# A nanobody against a YhaV family toxin, mutation by mutation

The surface this nanobody covers is helical, with exposed charged side chains running alongside patches of hydrophobic ones. It belongs to a bacterial YhaV family toxin from a type II toxin-antitoxin system. All structures and binding effects described here are computed, and none has been measured.

Target sequence: MINGWKIFAHPLFLEQVEELMTQVEQLRQKNPKDYKKKNATKRLAAIAKLAFEVIPQDPTRHEYRQGNTLGNDYKHWFRAKFFQQYRLFFRYHQESKIILLAWVNDEDSLNRSQVRRVF

Starting nanobody: QVQLQESGGGLVQAGGSLRLSCAVSGSVPLLVATGWYRQAPGKQREFVASITPFGKTNYRDSVKGRFTISRDNAKNTVYLQMNSLKPEDTAVYYCNADFIDLRSPDPFTDYWGQGTQVTVSS

Predicted complex (target, then binder):
């Protein structure tokens, strides 16, 4: 638990994180001096910080609310933005103190079928 | 602090097998991957195999099909099963672990074990 919140992860989020971990390790193997500058490495660090530090500090922040980005069917999903184009989607339940991490999308590659799999 | 302790090295005849272990102890940040590197005398250290916390593996081409990396989450231990060993596999084998430490401004940190000698005789 982090800051009193229980952190749960949807299988889709875990798959994305594991694929990103694999990419980062391959980059480190290829060039251990430069891999920290690569996009995949920066994305993994940002996701880890959002998921395990920033969001659990206060998942209720107004900046996480979305308007019509995913349409009315997904109004109750929240997202933390990073690097202009990436979003970490999550939900929380105040009474049970649960955060559910669901997935990361690129703004350019947003796919509604991926969102529906979370439901 | 994180410590990595290798074990399982030794002398074996060509075609034989060894199993290396890497136990991770101490205050462990967010694990990215654990793996094995090796270094023969006069050569640069080279990647052998790695495994993520969720079980995804990666291998150097020359060891695919002969070596298997695995993990035991309950013991916080990673294993390298080395079969069909060749004299060319002779090296000091090092465990390496890559972590994210959110308390650091440079969050990617790795740790190395002391190494274990593997010697394959012809």
């Amino acid at each position: 638990m982090i800051n009193g919140w229980k952190i749960f992860a949807h299988p889709l989020f875990l798959e994305q994180v594991e694929e990103l971990m694999t990419q980062v390790e391959q980059l480190r193997q290829k060039n251990p001096k430069d891999y920290k500058k690569k996009n995949a490495t920066k994305r993994l660090a940002a996701i880890a910080k959002l998921a395990f530090e920033v969001i659990p500090q206060d998942p209720t922040r107004h900046e996480y609310r979305q308007g019509n980005t995913l349409g009315n069917d997904y109004k109750h999903w929240f997202r933390a933005k990073f690097f202009q184009q990436y979003r970490l989607f999550f939900r929380y339940h105040q009474e049970s103190k649960i955060i559910l991490l669901a997935w990361v999308n690129d703004e350019d590659s947003l796919n509604r079928s991926q969102v529906r799999r979370v439901f | 602090q994180v410590q990595l302790q290798e074990s399982g090295g030794g002398l074996v005849q060509a075609g034989g097998s060894l199993r290396l272990s890497c136990a991770v102890s101490g205050s462990v940040p967010l694990l990215v991957a654990t793996g094995w590197y090796r270094q023969a005398p006069g050569k640069q250290r080279e990647f052998v195999a790695s495994i993520t916390p969720f079980g995804k593996t990666n291998y150097r081409d020359s060891v695919k099909g002969r070596f298997t990396i695995s993990r035991d989450n309950a013991k916080n231990t990673v294993y390298l099963q080395m079969n069909s060993l060749k004299p060319e596999d002779t090296a000091v084998y090092y465990c390496n672990a890559d972590f994210i430490d959110l308390r650091s401004p440079d969050p990617f940190t790795d740790y190395w074990g002391q190494g274990t000698q593997v010697t394959v005789s012809s």

Residues are numbered sequentially along each chain, without an antibody numbering scheme. At the start, the nanobody's CDR2 loop lies over the target's Glu18, Met21 and Thr22. CDR1 meets the target's Met21, Glu25, Leu44 and Phe52, while CDR3 reaches Arg28, Tyr35, Lys36 and the helix from Thr41 to Phe52. Every mutation is in the nanobody, and each mutant is built on and compared with the template, the best design so far.

## T57A+F108Y

Q: What happens when CDR2 Thr57 becomes alanine and CDR3 Phe108 becomes tyrosine?

A: Predicted affinity increases, and this mutant becomes the template. Phe108 lies against the target's Tyr35, Lys36, Thr41, Leu44 and Ala45. Tyrosine keeps most of this packing, trades Leu44 for Val24, and adds hydrogen bonds to the backbone of Thr41 and Ala45. Elsewhere, the nanobody's Ser50 gains a hydrogen bond to the target's Glu25, while its Thr52 loses one to Glu18. Position 57 makes no lasting contact either way, so the new hydroxyl is the likelier cause, although the two mutations are not separated.

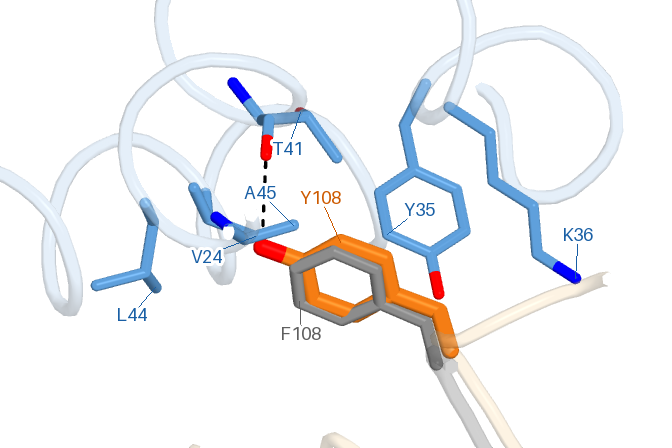
F108Y beside the target's Tyr35, Lys36, Thr41 and Ala45, with the old side chain in gray, the new one in orange and target residues in blue. The close-ups each come from a single predicted structure, whose polar contacts are dashed; the text counts only contacts that most of the models share.

## L102Y+Y108Q

Q: How does CDR3 fare with tyrosine at 102 and glutamine at 108?

A: Predicted affinity decreases. Tyr102 touches the same target residues as leucine does: Ala48, Lys49 and Phe52. Gln108 keeps the backbone hydrogen bond to the target's Lys36 but loses all the ring's packing and the bonds to Thr41 and Ala45. A flexible amide probably cannot fill the space that a flat ring occupies.

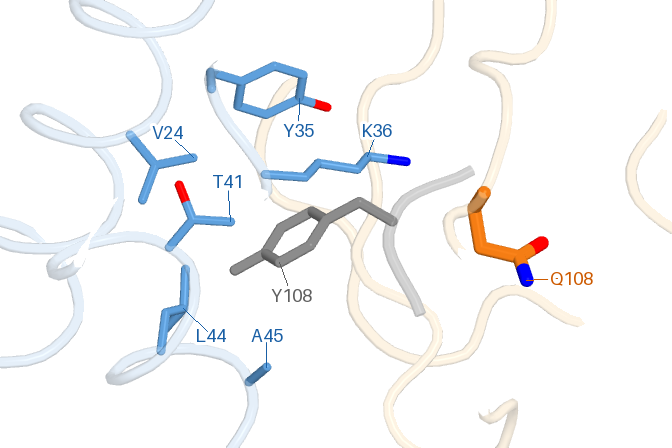
Y108Q among the target's Val24, Tyr35, Lys36, Thr41 and Ala45.

## P107Y

Q: What does tyrosine do in place of CDR3 Pro107?

A: It increases predicted affinity, and the template now carries T57A+P107Y+F108Y. Proline only grazes the target's Ala45, whereas tyrosine rests on it and hydrogen-bonds to Lys49. This mutation is made alone, so the gain is its own. The likely reason is that a small alanine leaves room for a ring, whose hydroxyl can then reach the lysine one helical turn away.

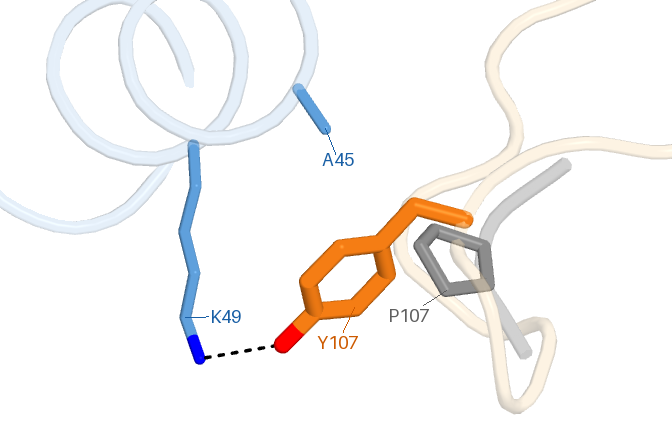
P107Y next to the target's Ala45 and Lys49.

## L30I+A33D+F54W+Y108W

Q: What follows from Ile30 and Asp33 in CDR1, with tryptophans at CDR2 position 54 and CDR3 position 108?

A: Predicted affinity decreases sharply, and the complex can no longer be modelled reliably. In the template, Leu30 only brushes the target, but Ala33 sits against the target's Glu25, where an aspartate could be repelled. The tryptophans enlarge rings already in close contact, and Trp108 lacks tyrosine's hydroxyl. Any of these changes could contribute.

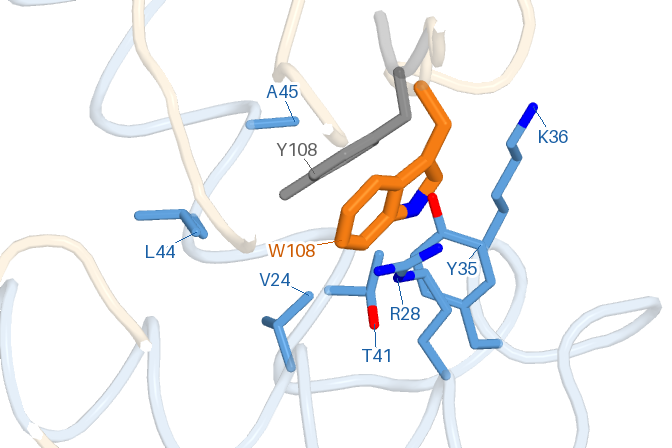
Y108W, laid onto the template's pose, near the target's Tyr35, Lys36, Thr41 and Ala45.

## F54R

Q: What is the effect of arginine in place of CDR2 Phe54?

A: Predicted affinity is essentially unchanged, and the template keeps phenylalanine. The ring covers the target's Val17, Glu18 and Met21. Arginine instead lies along Leu14 and Glu18, with a backbone hydrogen bond to Glu18. The nanobody's Thr52 regains its bond to Glu18 and its Lys56 pairs with the target's Glu19, but its Ser50 lets go of Glu25. Gains and losses appear to cancel.

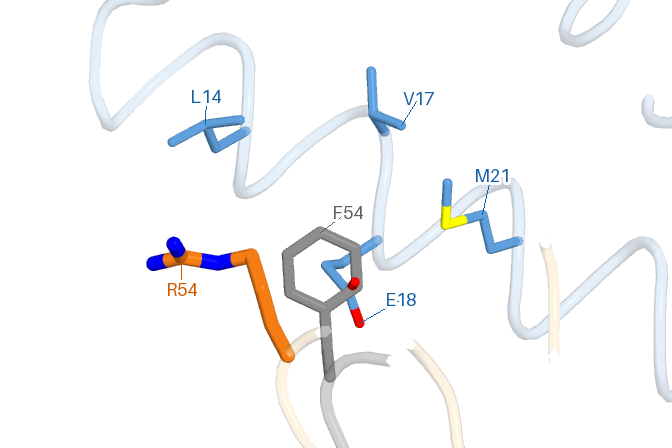
F54R beside the target's Leu14, Val17, Glu18 and Met21.

## P53N+F54D

Q: What comes of asparagine at 53 and aspartate at 54 in CDR2?

A: This pair decreases predicted affinity. Pro53 rests on the target's Met21, which asparagine hardly reaches. Asp54 gives up the contacts with Val17 and Met21 and brings a negative charge close to the target's Glu18. Both the uncovered methionine and the charge repulsion are plausible costs.

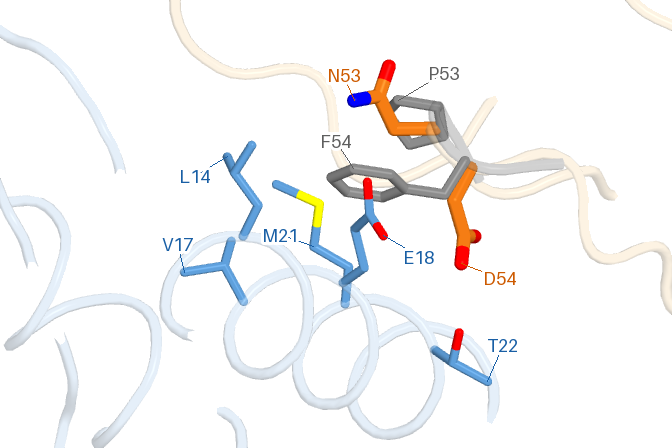
P53N+F54D near the target's Val17, Glu18 and Met21.

## P53F+Y108F

Q: How do phenylalanines at CDR2 position 53 and CDR3 position 108 affect the design?

A: There is a large decrease in predicted affinity. Phe53 still touches the target's Met21, though replacing a rigid proline may disturb the loop. Phe108 keeps much of the ring packing but loses the hydrogen bonds to the backbone of the target's Thr41 and Ala45. The nanobody's Ser50 also loses Glu25. These contacts suggest a loss without fully explaining its size.

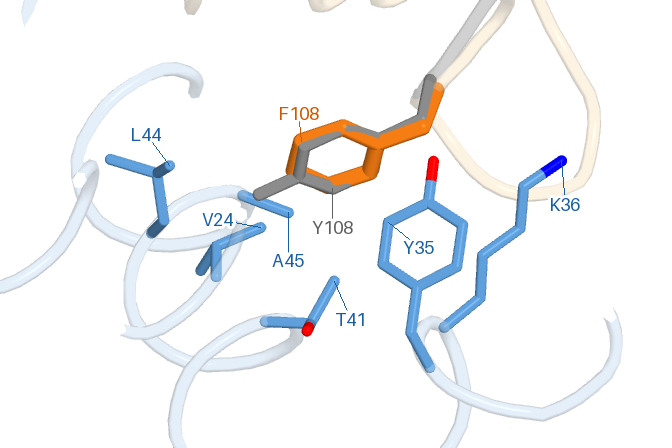
Y108F among the target's Tyr35, Thr41, Leu44 and Ala45.

## F54V+D106E+Y107I+Y108F

Q: What if CDR2 takes Val54 while CDR3 takes Glu106, Ile107 and Phe108?

A: Predicted affinity decreases steeply, with no dependable binding arrangement to inspect. The mutant removes both hydroxyls that, in the template, are placed to bond with the target's Lys49, Thr41 and Ala45. It also shrinks the side chain over Met21 and lengthens the acid beside Lys36. Losing the two tyrosine anchors is a reasonable explanation, but the four effects cannot be told apart.

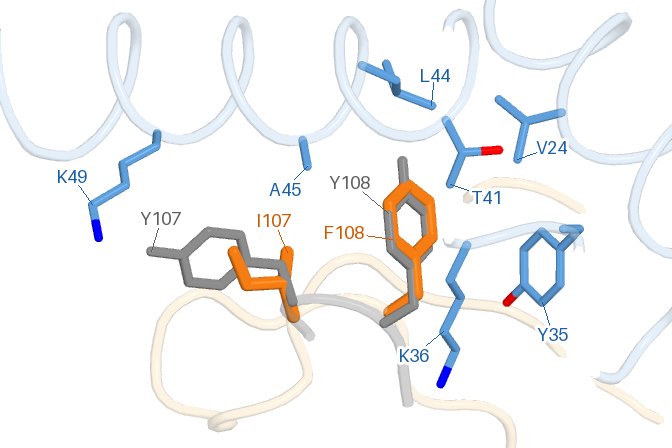
Y107I+Y108F with the target's Lys36, Thr41, Ala45 and Lys49.

## A33H+F54R

Q: What happens when histidine at CDR1 position 33 accompanies arginine at 54?

A: Predicted affinity decreases. Arg54 makes the same contacts as it does alone, where it is neutral, which points to A33H. Histidine still touches the target's Glu25, but the nanobody's Ser50 loses its bond to Gln29 and its Tyr108 loses contact with Tyr35. The larger side chain may nudge the two surfaces out of alignment.

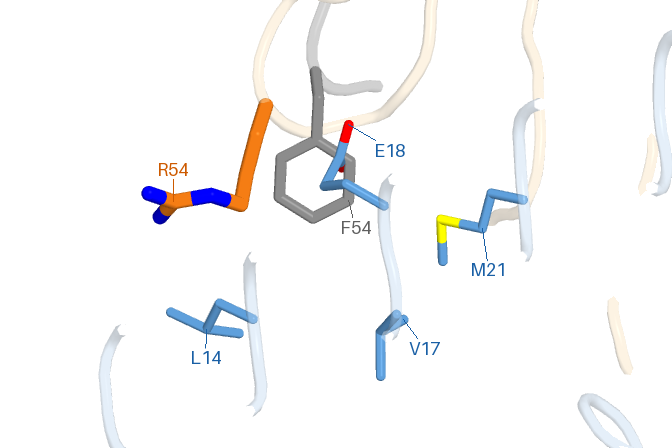
F54R near the target's Leu14, Val17, Glu18 and Met21.

## S50N+I100Y

Q: How does the design respond to asparagine at CDR2 position 50 and tyrosine at CDR3 position 100?

A: Predicted affinity decreases greatly, and the nanobody's placement becomes uncertain. In the template, Ser50 hydrogen-bonds to the target's Glu25 and Gln29, and Ile100 fits against Leu44 and Ala48. Both replacements are larger, so crowding at either site is possible.

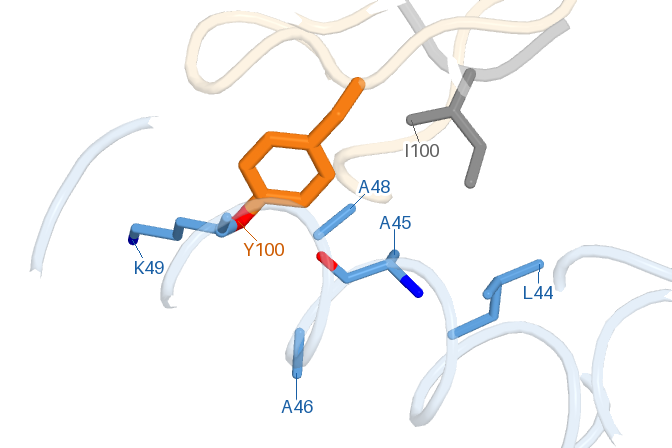
I100Y beside the target's Leu44, Ala45, Ala48 and Lys49.

## P29F

Q: What does phenylalanine do in place of CDR1 Pro29?

A: Predicted affinity stays about level, and the mutation is not kept. Neither side chain makes a persistent contact with the target, and the only change is that the nanobody's Leu102 slips off the target's Ala48. A hydrophobic ring presumably adds little when it has no surface to cover.

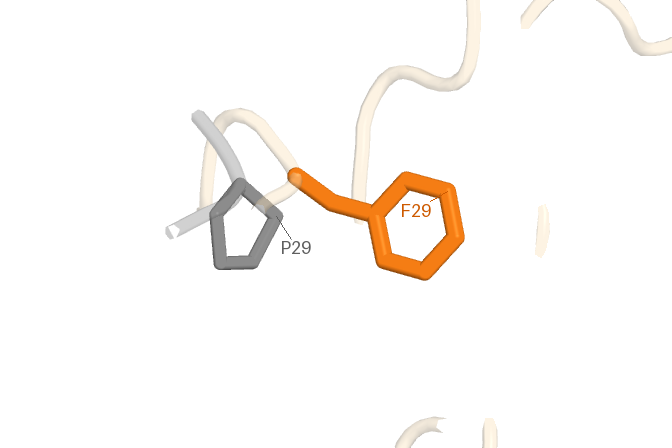
P29F, with no target residue near enough to be drawn.

## D98Q

Q: What results from changing CDR3 Asp98 to glutamine?

A: The result is a decrease in predicted affinity. Aspartate forms a salt bridge with the target's Arg28 and a hydrogen bond with Tyr35. Glutamine keeps the hydrogen bond and touches both residues, but the salt bridge goes, as does the contact between the nanobody's Tyr108 and Tyr35. The amide may be a poor compromise, still polar and costly to bury, yet without a charge to pair with the arginine.

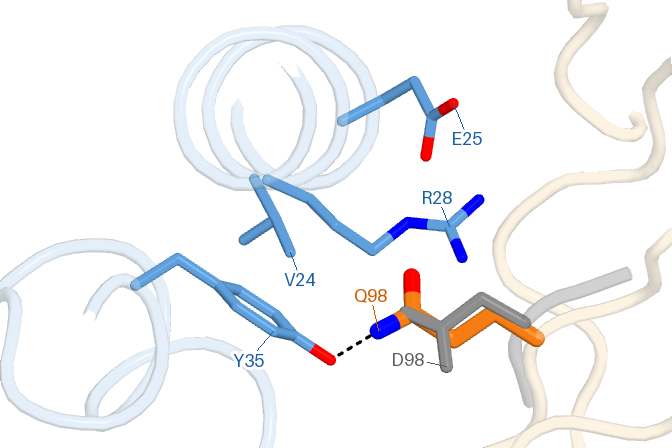
D98Q next to the target's Arg28 and Tyr35.

## N58K+Y108F

Q: What is the outcome with lysine at CDR2 position 58 and phenylalanine at 108?

A: Predicted affinity decreases with this combination. Asn58 only skims the target's Glu25 and Gln26, and lysine settles on Thr22 without forming a salt bridge. The nanobody's Ser50 loses its bonds to Glu25 and Gln29. Phe108 again lacks the hydrogen bonds to Thr41 and Ala45, which supports a role for the hydroxyl without isolating it.

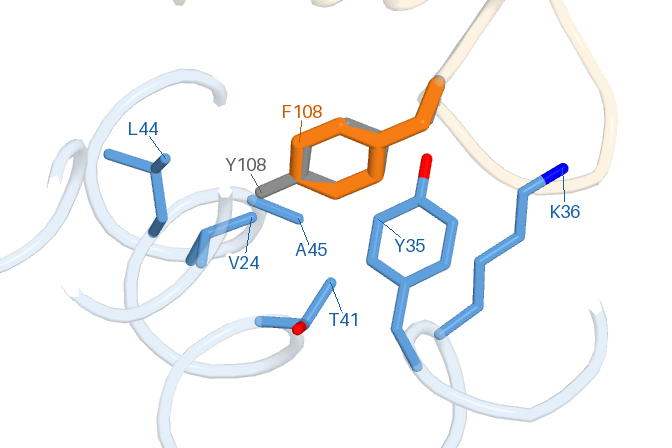
Y108F beside the target's Lys36, Thr41, Leu44 and Ala45.

## N58I+D98E

Q: How do isoleucine at 58 and glutamate at 98 compare with the template?

A: Predicted affinity hardly moves, so the template stands. Ile58 makes fuller contact with the target's Glu25 and Gln26. Glu98 preserves the salt bridge to Arg28 and the bond to Tyr35, but the longer side chain brings its charge near Glu25. Better packing at one site may offset repulsion at the other.

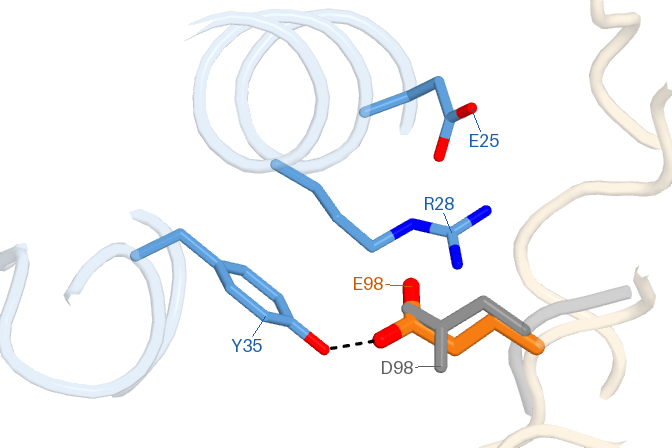
D98E among the target's Glu25, Arg28 and Tyr35.

## D98G

Q: What happens with glycine at 98?

A: A large decrease in predicted affinity follows, and no trustworthy model of the complex emerges. Glycine has no side chain to meet the target's Arg28 or Tyr35, and it may also loosen CDR3. Since this single mutation costs much more than glutamine does, filling the site seems to matter beyond the charge.

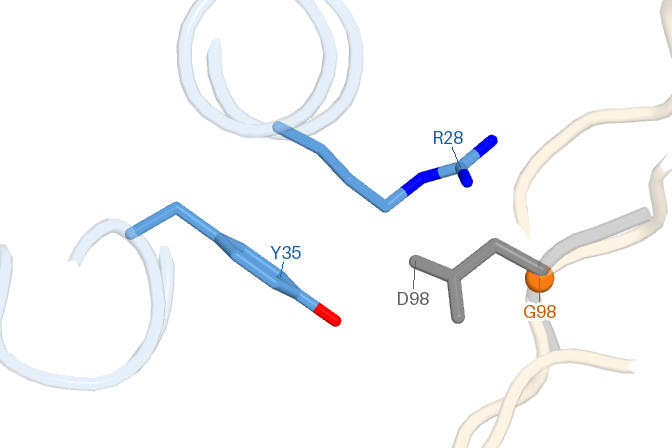
D98G near the target's Arg28 and Tyr35.

## F54R+N58F+D98L+I100V

Q: What do Arg54 and Phe58 in CDR2 do together with Leu98 and Val100 in CDR3?

A: Predicted affinity increases, and all four mutations are carried forward. Phe58 spreads across the target's Thr22, Glu25 and Gln26, where asparagine makes little contact. Leu98 gives up the salt bridge and hydrogen bond but lies against the target's Arg28 and Tyr35, whose carbon chain and ring can suit a hydrophobic partner. Val100 keeps isoleucine's contacts with Leu44 and Ala48. Arg54 hydrogen-bonds to Glu18 through the backbone, but it is neutral alone. The packing at 58 and 98 is therefore a plausible source of the gain, though neither mutation is tested by itself.

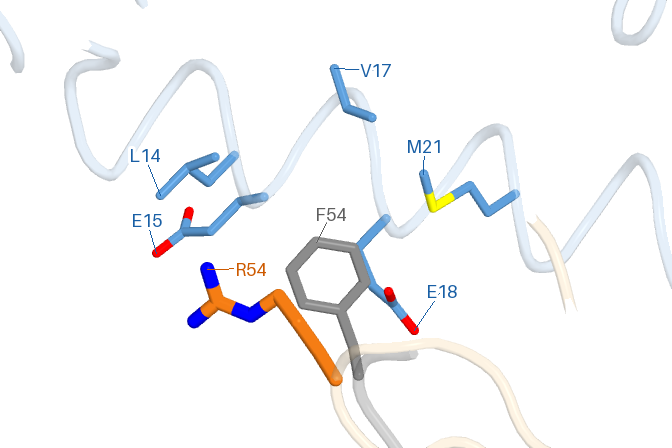
F54R near the target's Leu14, Glu15, Val17, Glu18 and Met21.

## The resulting design

The best design carries F54R+T57A+N58F+D98L+I100V+P107Y+F108Y. Its interface is modelled with confidence, and its predicted affinity is far higher than that of the starting nanobody.

Final sequence: QVQLQESGGGLVQAGGSLRLSCAVSGSVPLLVATGWYRQAPGKQREFVASITPRGKAFYRDSVKGRFTISRDNAKNTVYLQMNSLKPEDTAVYYCNALFVDLRSPDYYTDYWGQGTQVTVSS

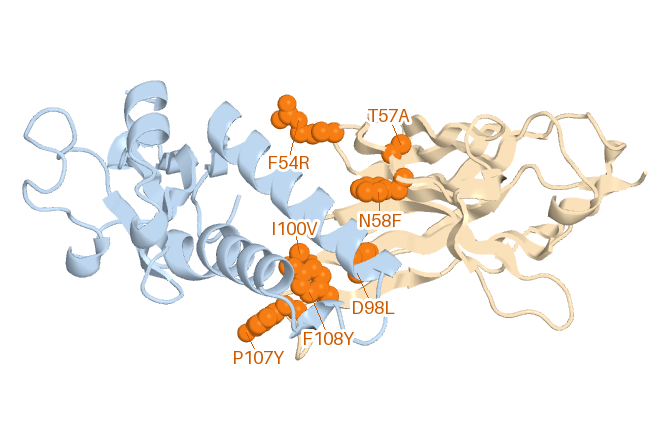
The whole final complex, with the target in pale blue, the nanobody in pale orange and the side chains that differ from the start as orange spheres.

## What this target wants from a binder

The predictions favor two tyrosines in CDR3. Tyr107 covers the target's Ala45 and bonds to Lys49, while Tyr108 packs by Lys36 and bonds to the backbone of Thr41 and Ala45. Every mutant that replaces Tyr108 has lower predicted affinity, although each also carries other mutations.

Position 98 needs a side chain that meets the target's Arg28 and Tyr35. An acid serves, as does leucine in the final combination, while glutamine and especially glycine are disfavored. A compact aliphatic residue at 100 suits the target's Leu44 and Ala48, and a hydrophobic one at 58 can cover Glu25 and Gln26.

Around the target's Met21 and Glu25, the predictions favor keeping the nanobody's Pro53, Ala33 and Ser50, while position 54 accepts phenylalanine or arginine. The changes to avoid, on evidence mostly from combined mutations, are acids facing the target's Glu18 or Glu25, added bulk at 33, 50 or 100, and loss of the tyrosine hydroxyls.